Student: An exposed strand edge needs hydrogen-bond partners, while the greasy side chains beside it need cover from water. How can one small protein supply both? The target is a dehydratase from Pseudonocardiaceae, and the design is a 78-residue minibinder.

The target sequence: MSEATLTATRTVTDADIDACAELTGDFGAHHTTGVAEGRMAQGLLTLAATPLLADPGVHLAELSMVFLAPVFAGDTVTSVVEIVGTTKKDDGLVSLAFTLSIASDRGVEVLRGEGTATARAGQLPW

The starting binder: MKRKTRVFFRRSEEFNIPESLPPEIRADIKSGPSLFEPPSLPDSKVAEALKFAFPGIVEEAKVRRVLIGGALLIEIED

Tutor: Each step mutates the best binder so far, called the template, and is compared with it. All structures and binding outcomes here are computer predictions, not measurements.

Student: What are p.Arg6Leu and p.Leu21Tyr likely to do to binding?

Tutor: Likely diminish it greatly. In the template, Arg6 pairs its backbone with target Ala61 and Leu63, and loop residue Leu21 rests against target His30 and Val35. Tyrosine may be too bulky there, but the variant has no reliable pose, and either mutation could be responsible.

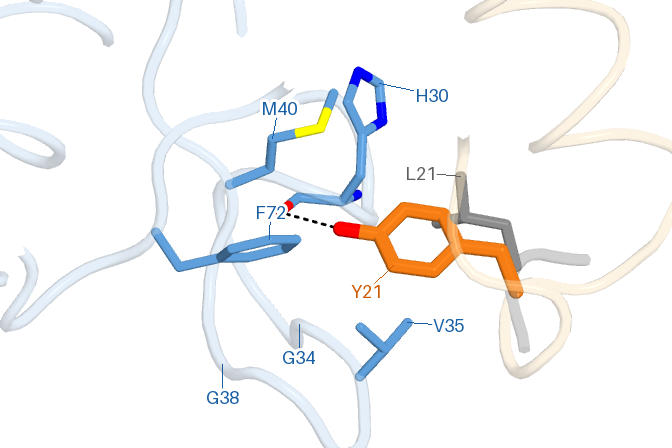
Binder p.Leu21Tyr near target His30, Val35 and Met40, with the old side chain gray, the new one orange and target residues blue. These views use one predicted model apiece and draw its polar contacts as dashes; only those that persist from model to model count as bonds in the text.

Student: Does p.Arg11Glu with p.Phe15Glu make a tighter or a looser binder?

Tutor: Far looser, by prediction, with no dependable placement. In the binder's loop, Arg11 only grazes the target, but Phe15 covers target Phe67, Leu68, Ala69 and Pro70. A carboxylate probably suits that nonpolar patch poorly.

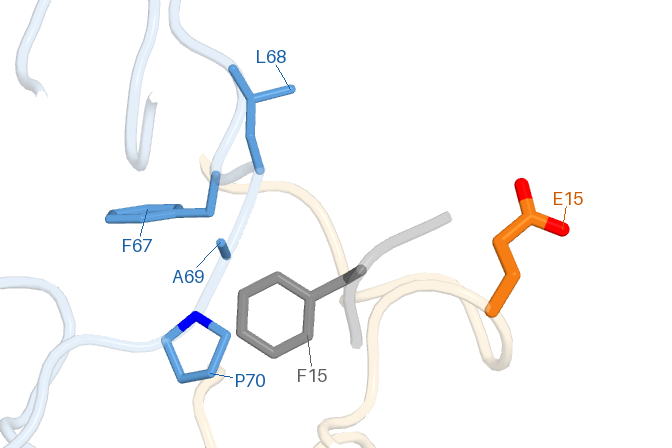
Binder p.Phe15Glu, overlaid on the template's pose, beside target Phe67 through Pro70.

Student: Is binding gained or reduced with p.Arg6Phe, p.Phe15Glu and p.Leu21Val?

Tutor: Reduced, in the model. Phe6 keeps the backbone pairing, but Glu15 makes no lasting contact and Val21 merely brushes target Met40. Binder Arg10 and Ser12 lose their backbone bonds to target Phe67, although Arg10 finds new partners, including target Glu114. Lost nonpolar packing is a plausible cause.

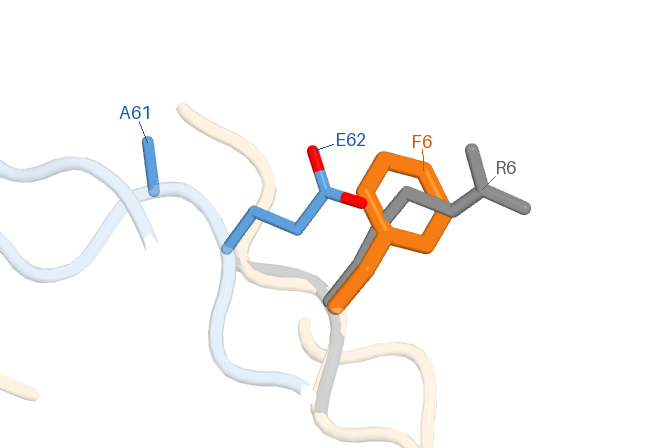
Binder p.Arg6Phe beside target Ala61 and Glu62.

Student: How's binding affected by p.Ser12Glu, p.Ile25Leu and p.Phe54Leu?

Tutor: Very negatively, the prediction says. Template Ser12 bonds to the backbone of target Phe67, helical Ile25 touches target His30, and Phe54 sits among target Leu47, Leu53, Leu60 and Leu63. Leucine might fill that cluster less fully than a ring, but the variant's pose is too uncertain to tell.

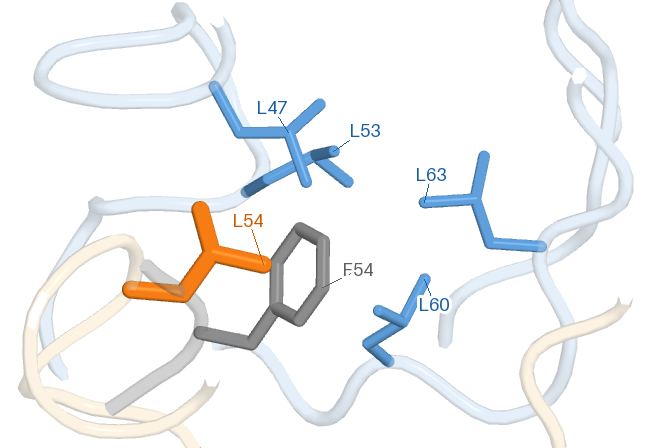
Binder p.Phe54Leu among target Leu47, Leu53, Leu60 and Leu63.

Student: What should I expect from p.Ser20Tyr with p.Leu35Ala?

Tutor: Much weaker predicted binding, without a trustworthy pose. Both are loop positions: Ser20 hydrogen-bonds to the backbone of target Ala36, and Leu35 lies against target Gly43, Leu44 and Phe67. Alanine may leave that surface uncovered, and tyrosine may not fit where serine does.

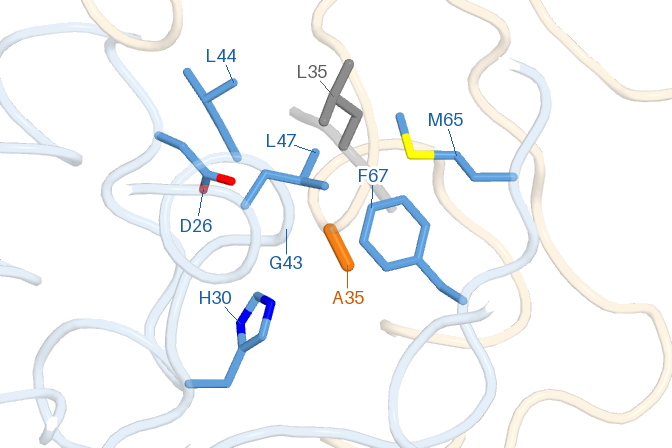
Binder p.Leu35Ala, overlaid on the template's pose, near target Gly43, Leu44 and Phe67.

Student: Relative to the template, is the p.Val7Leu, p.Phe9Val variant tighter or looser?

Tutor: Tighter, as modelled, and it becomes the template. On the binder's first strand, Val7 hardly reaches the target, whereas the longer Leu7 meets target Leu63. Val9 keeps the ring's contacts with target Met65 and Phe67. Redistributing bulk may improve the fit, even though binder Ser34 loses its backbone bond to target Gly43.

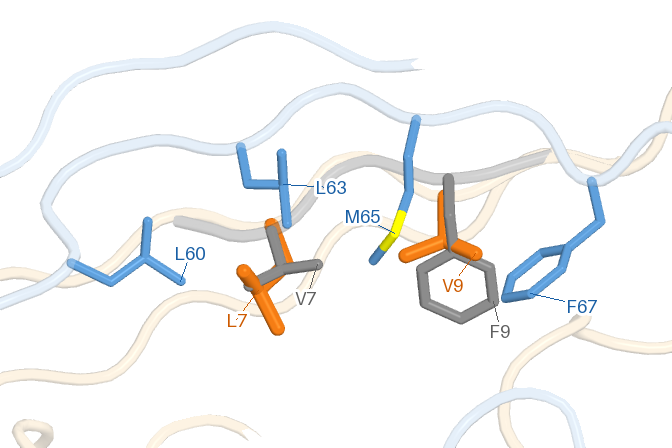
Binder p.Val7Leu and p.Phe9Val against target Leu60, Leu63, Met65 and Phe67.

Student: Do p.Thr5Arg and p.Arg10Gln gain or lose binding?

Tutor: They're predicted to lose it. Gln10 preserves the contacts of Arg10. On the strand, Arg5 touches target Leu60 and Ala61 but lacks threonine's hydrogen bond to the Leu60 backbone, and binder Lys4 loses its bond to target His59. That suggests this end of the strand is loosened.

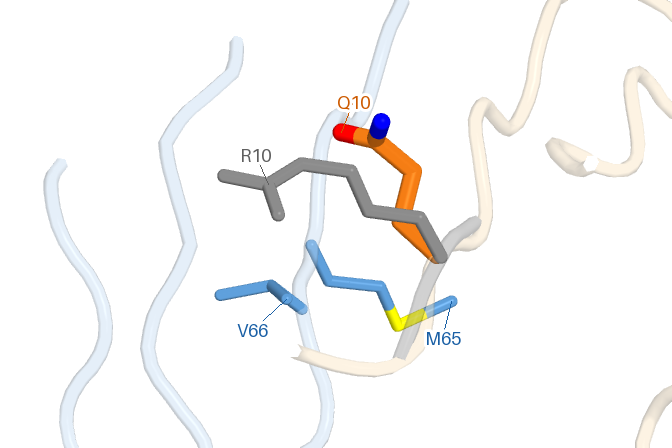
Binder p.Arg10Gln beside target Met65 and Val66.

Student: How do p.Phe8Glu and p.Ile25Val affect binding?

Tutor: Hardly at all in the prediction, so the template stays. Glu8, like Phe8, pairs with target Leu63 and Met65 and touches Ser64. That pairing uses backbone atoms, which probably explains the tolerance. Val25 sits somewhat more firmly against target His30, without evident benefit.

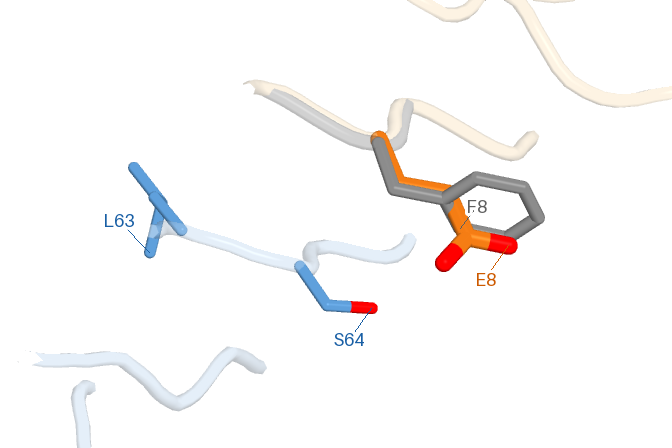
Binder p.Phe8Glu beside target Leu63 and Ser64.

Student: What are p.Phe8Glu, p.Arg10Gln and p.Leu35Tyr likely to do?

Tutor: Likely nothing, and the template stays. Glu8 and Gln10 retain their backbone pairing. Tyr35 reaches target Met40 but gives up Leu44, while binder Phe36 gains target Leu47, Met65 and Phe67. The contacts don't explain why this added packing brings no predicted gain.

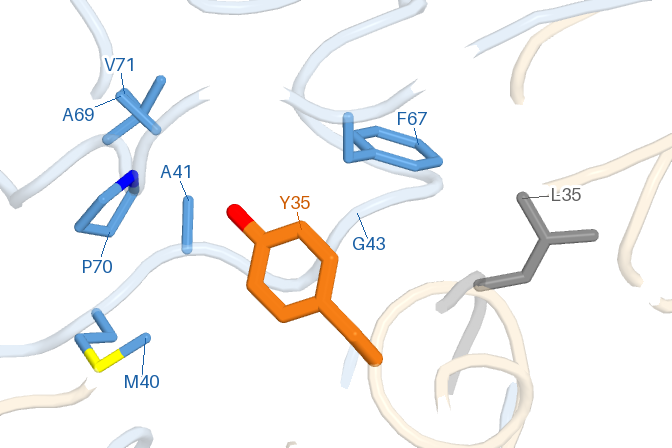
Binder p.Leu35Tyr, with the old binder overlaid on the new pose, near target Met40, Gly43 and Phe67.

Student: Is p.Arg10Gln with p.Asn16Glu tighter or looser?

Tutor: Neither; computed affinity about matches the template, which stays. Gln10 keeps the backbone bonds to target Met65 and Phe67, though it slips off Val66. Loop position 16 only skims target Pro70 with either side chain, so little seems to be at stake.

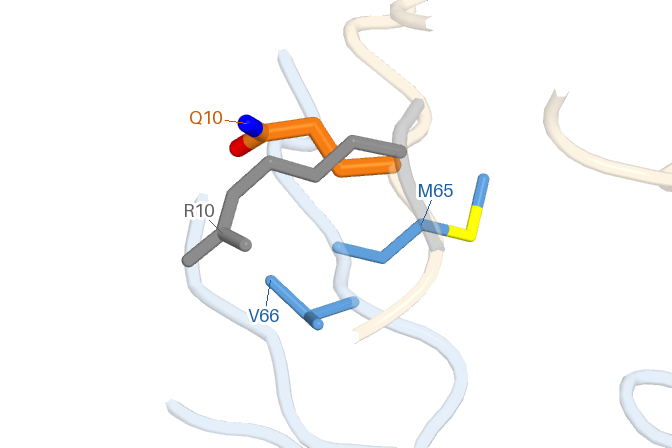
Binder p.Arg10Gln next to target Met65 and Val66.

Student: Is binding gained or reduced with p.Phe8Glu, p.Leu35Tyr and p.Glu48Lys?

Tutor: Gained, by prediction, and this is the new template. Glu8 keeps the strand pairing. Tyr35 again reaches target Met40 and now also hydrogen-bonds to the backbone of target Ala41. Binder Phe36 spreads onto target Leu47, Met65 and Phe67, while binder Phe54 leaves Leu47. On the second helix, Lys48 leans on target Leu23, which Glu48 scarcely reaches. The earlier Tyr35 variant differs only in having Gln10 and Glu48, so Lys48 plausibly helps, but it isn't isolated.

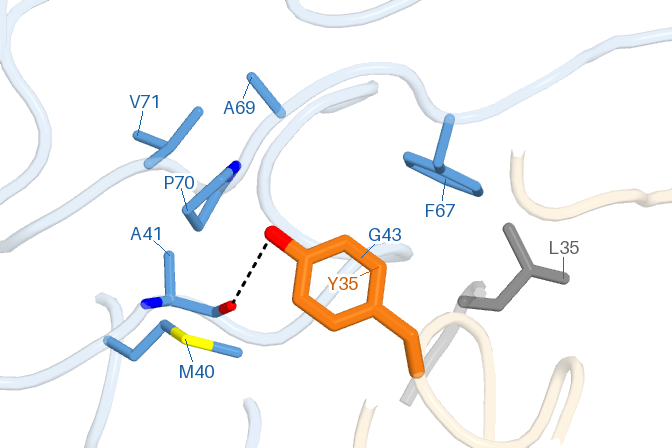
Binder p.Leu35Tyr, with the old binder overlaid on the new pose, near target Met40, Ala41 and Gly43.

Student: How's binding affected by p.Glu14Met and p.Pro18Leu?

Tutor: Very negatively in the model, which cannot place the variant reliably. Glu14 is peripheral, but Pro18 nestles against target Glu37, Pro70 and Phe72. Proline restricts the backbone, so replacing it may cost both packing and loop shape.

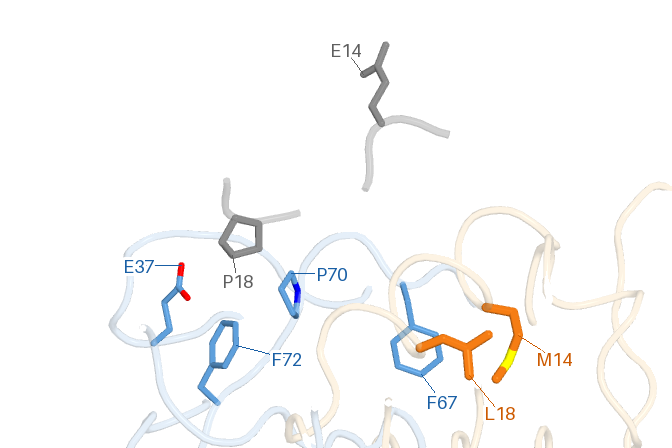
Binder p.Pro18Leu and p.Glu14Met, overlaid on the template's pose, near target Glu37, Phe67, Pro70 and Phe72.

Student: What are p.Arg3Thr, p.Thr5Val and p.Ser20Glu likely to do to binding?

Tutor: Likely diminish it. Thr3 lets go of target His59. Val5 still touches target Leu60 but, lacking a hydroxyl, loses the hydrogen bonds to it and His59. Binder Lys4 also loses its bond, as it does with Arg5. Glu20 gains contacts with target Val35 and Ala36 but approaches Glu37, so charge repulsion may contribute too.

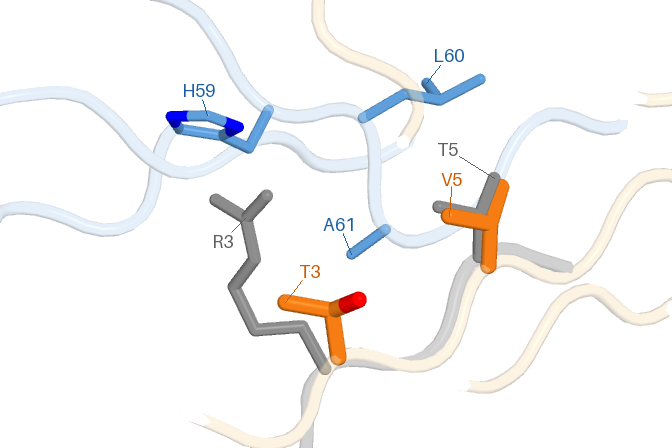
Binder p.Thr5Val and p.Arg3Thr beside target His59, Leu60 and Ala61.

Student: Do p.Phe15Leu and p.Phe52Met give a tighter or a looser binder?

Tutor: Neither, as computed, so they aren't kept. On the second helix, Met52 covers target Cys20, Leu23, Leu44 and Leu45, as Phe52 does. Leu15 retains only target Leu68, and binder Arg10 and Ser12 lose their backbone bonds to target Phe67. New salt bridges, from binder Arg10 to target Glu114 and binder Glu14 to target Arg112, may compensate.

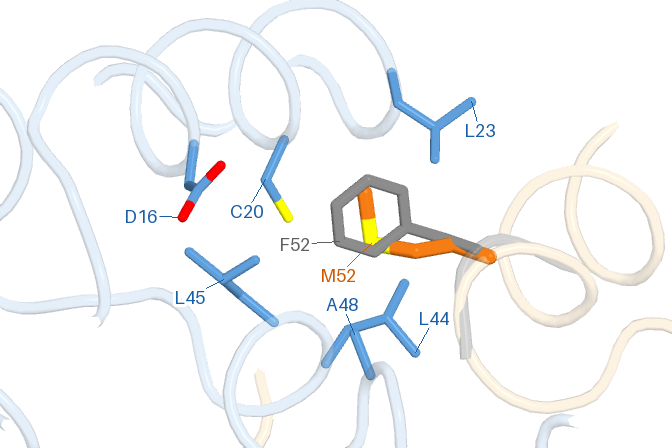
Binder p.Phe52Met among target Cys20, Leu23, Leu44 and Leu45.

Student: Is binding gained or reduced with p.Ile25Ser, p.Phe36Ala and p.Leu41Glu?

Tutor: Sharply reduced in the prediction, with no credible pose. In the template, Ile25 touches target His30, Leu41 touches target Thr24, and Phe36 spans target Leu44, Leu47, Met65 and Phe67. Each mutation removes nonpolar surface. The missing ring is a natural suspect, but the effects can't be separated.

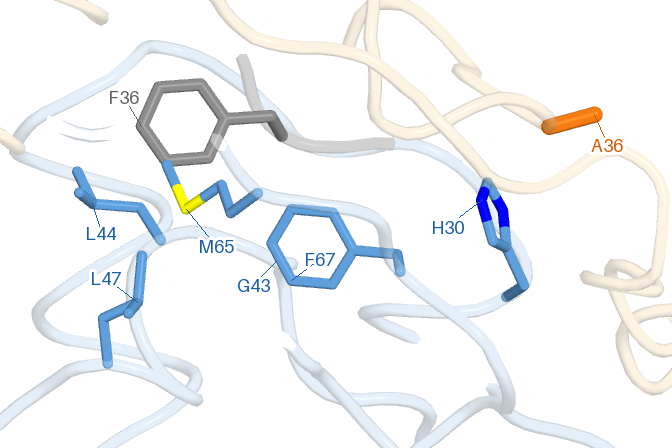
Binder p.Phe36Ala, overlaid on the template's pose, near target Leu44, Leu47, Met65 and Phe67.

Student: How's binding affected by p.Arg10Gln with p.Glu37Leu?

Tutor: Positively, in the model, and both are kept. Gln10 hydrogen-bonds to target Ser64 and lies against Met65 and Val66, giving up the backbone bond to Phe67. Loop residue Leu37 just brushes target Thr24 and Leu44, where Glu37 has no stable contact. Elsewhere, binder Leu7 gains target Leu60 and Tyr35 gains target Gln42, while Arg6 loses a salt bridge to target Glu62. Earlier Gln10 variants bring no gain, so Leu37 or the changed template may matter; the contacts don't settle it.

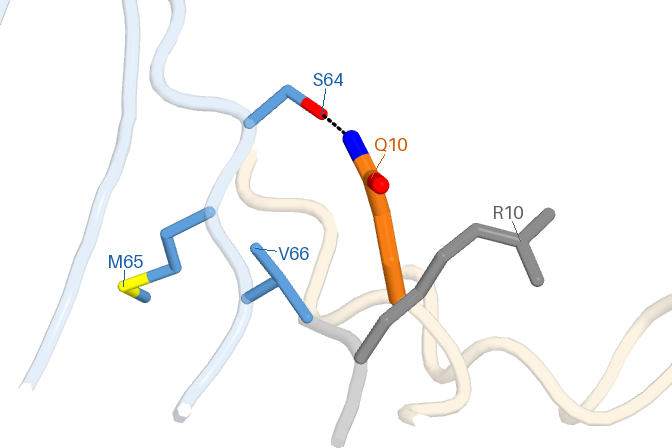
Binder p.Arg10Gln beside target Ser64, Met65 and Val66.

Student: Which design is best overall?

Tutor: This one, predicted to bind far better than the start, with a confidently modelled interface. It carries p.Val7Leu, p.Phe8Glu, p.Phe9Val, p.Arg10Gln, p.Leu35Tyr, p.Glu37Leu and p.Glu48Lys.

Its sequence: MKRKTRLEVQRSEEFNIPESLPPEIRADIKSGPSYFLPPSLPDSKVAKALKFAFPGIVEEAKVRRVLIGGALLIEIED

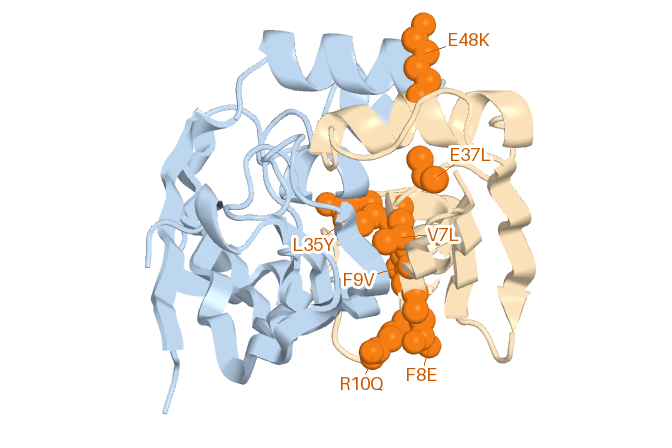
The whole final complex, with the target pale blue, the binder pale orange and side chains that differ from the start as orange spheres.

Student: So what does this target want from a binder?

Tutor: The predictions favor a strand, around binder positions 4 to 10, whose backbone pairs with the target's edge from His59 to Met65. Along it they favor a hydroxyl at position 5 and aliphatic side chains at 7 and 9, while 8 accepts phenylalanine or glutamate, and 10 arginine or glutamine.

Around that strand they favor nonpolar cover: binder Phe36 over target Leu44, Leu47, Met65 and Phe67, binder Phe54 in the target's leucine cluster, and binder Pro18 and Leu21 against target Val35 and Met40. Position 15 tolerates phenylalanine or leucine, and 52 phenylalanine or methionine. The best design adds Tyr35, which both packs and hydrogen-bonds, with Leu37 and Lys48 at the margin.

Because the mutations come in groups, each preference is an inference. Taken together, the predictions disfavor a negative charge at binder position 15, replacing Thr5 or Pro18, and shrinking the large hydrophobic side chains at 35, 36 and 54.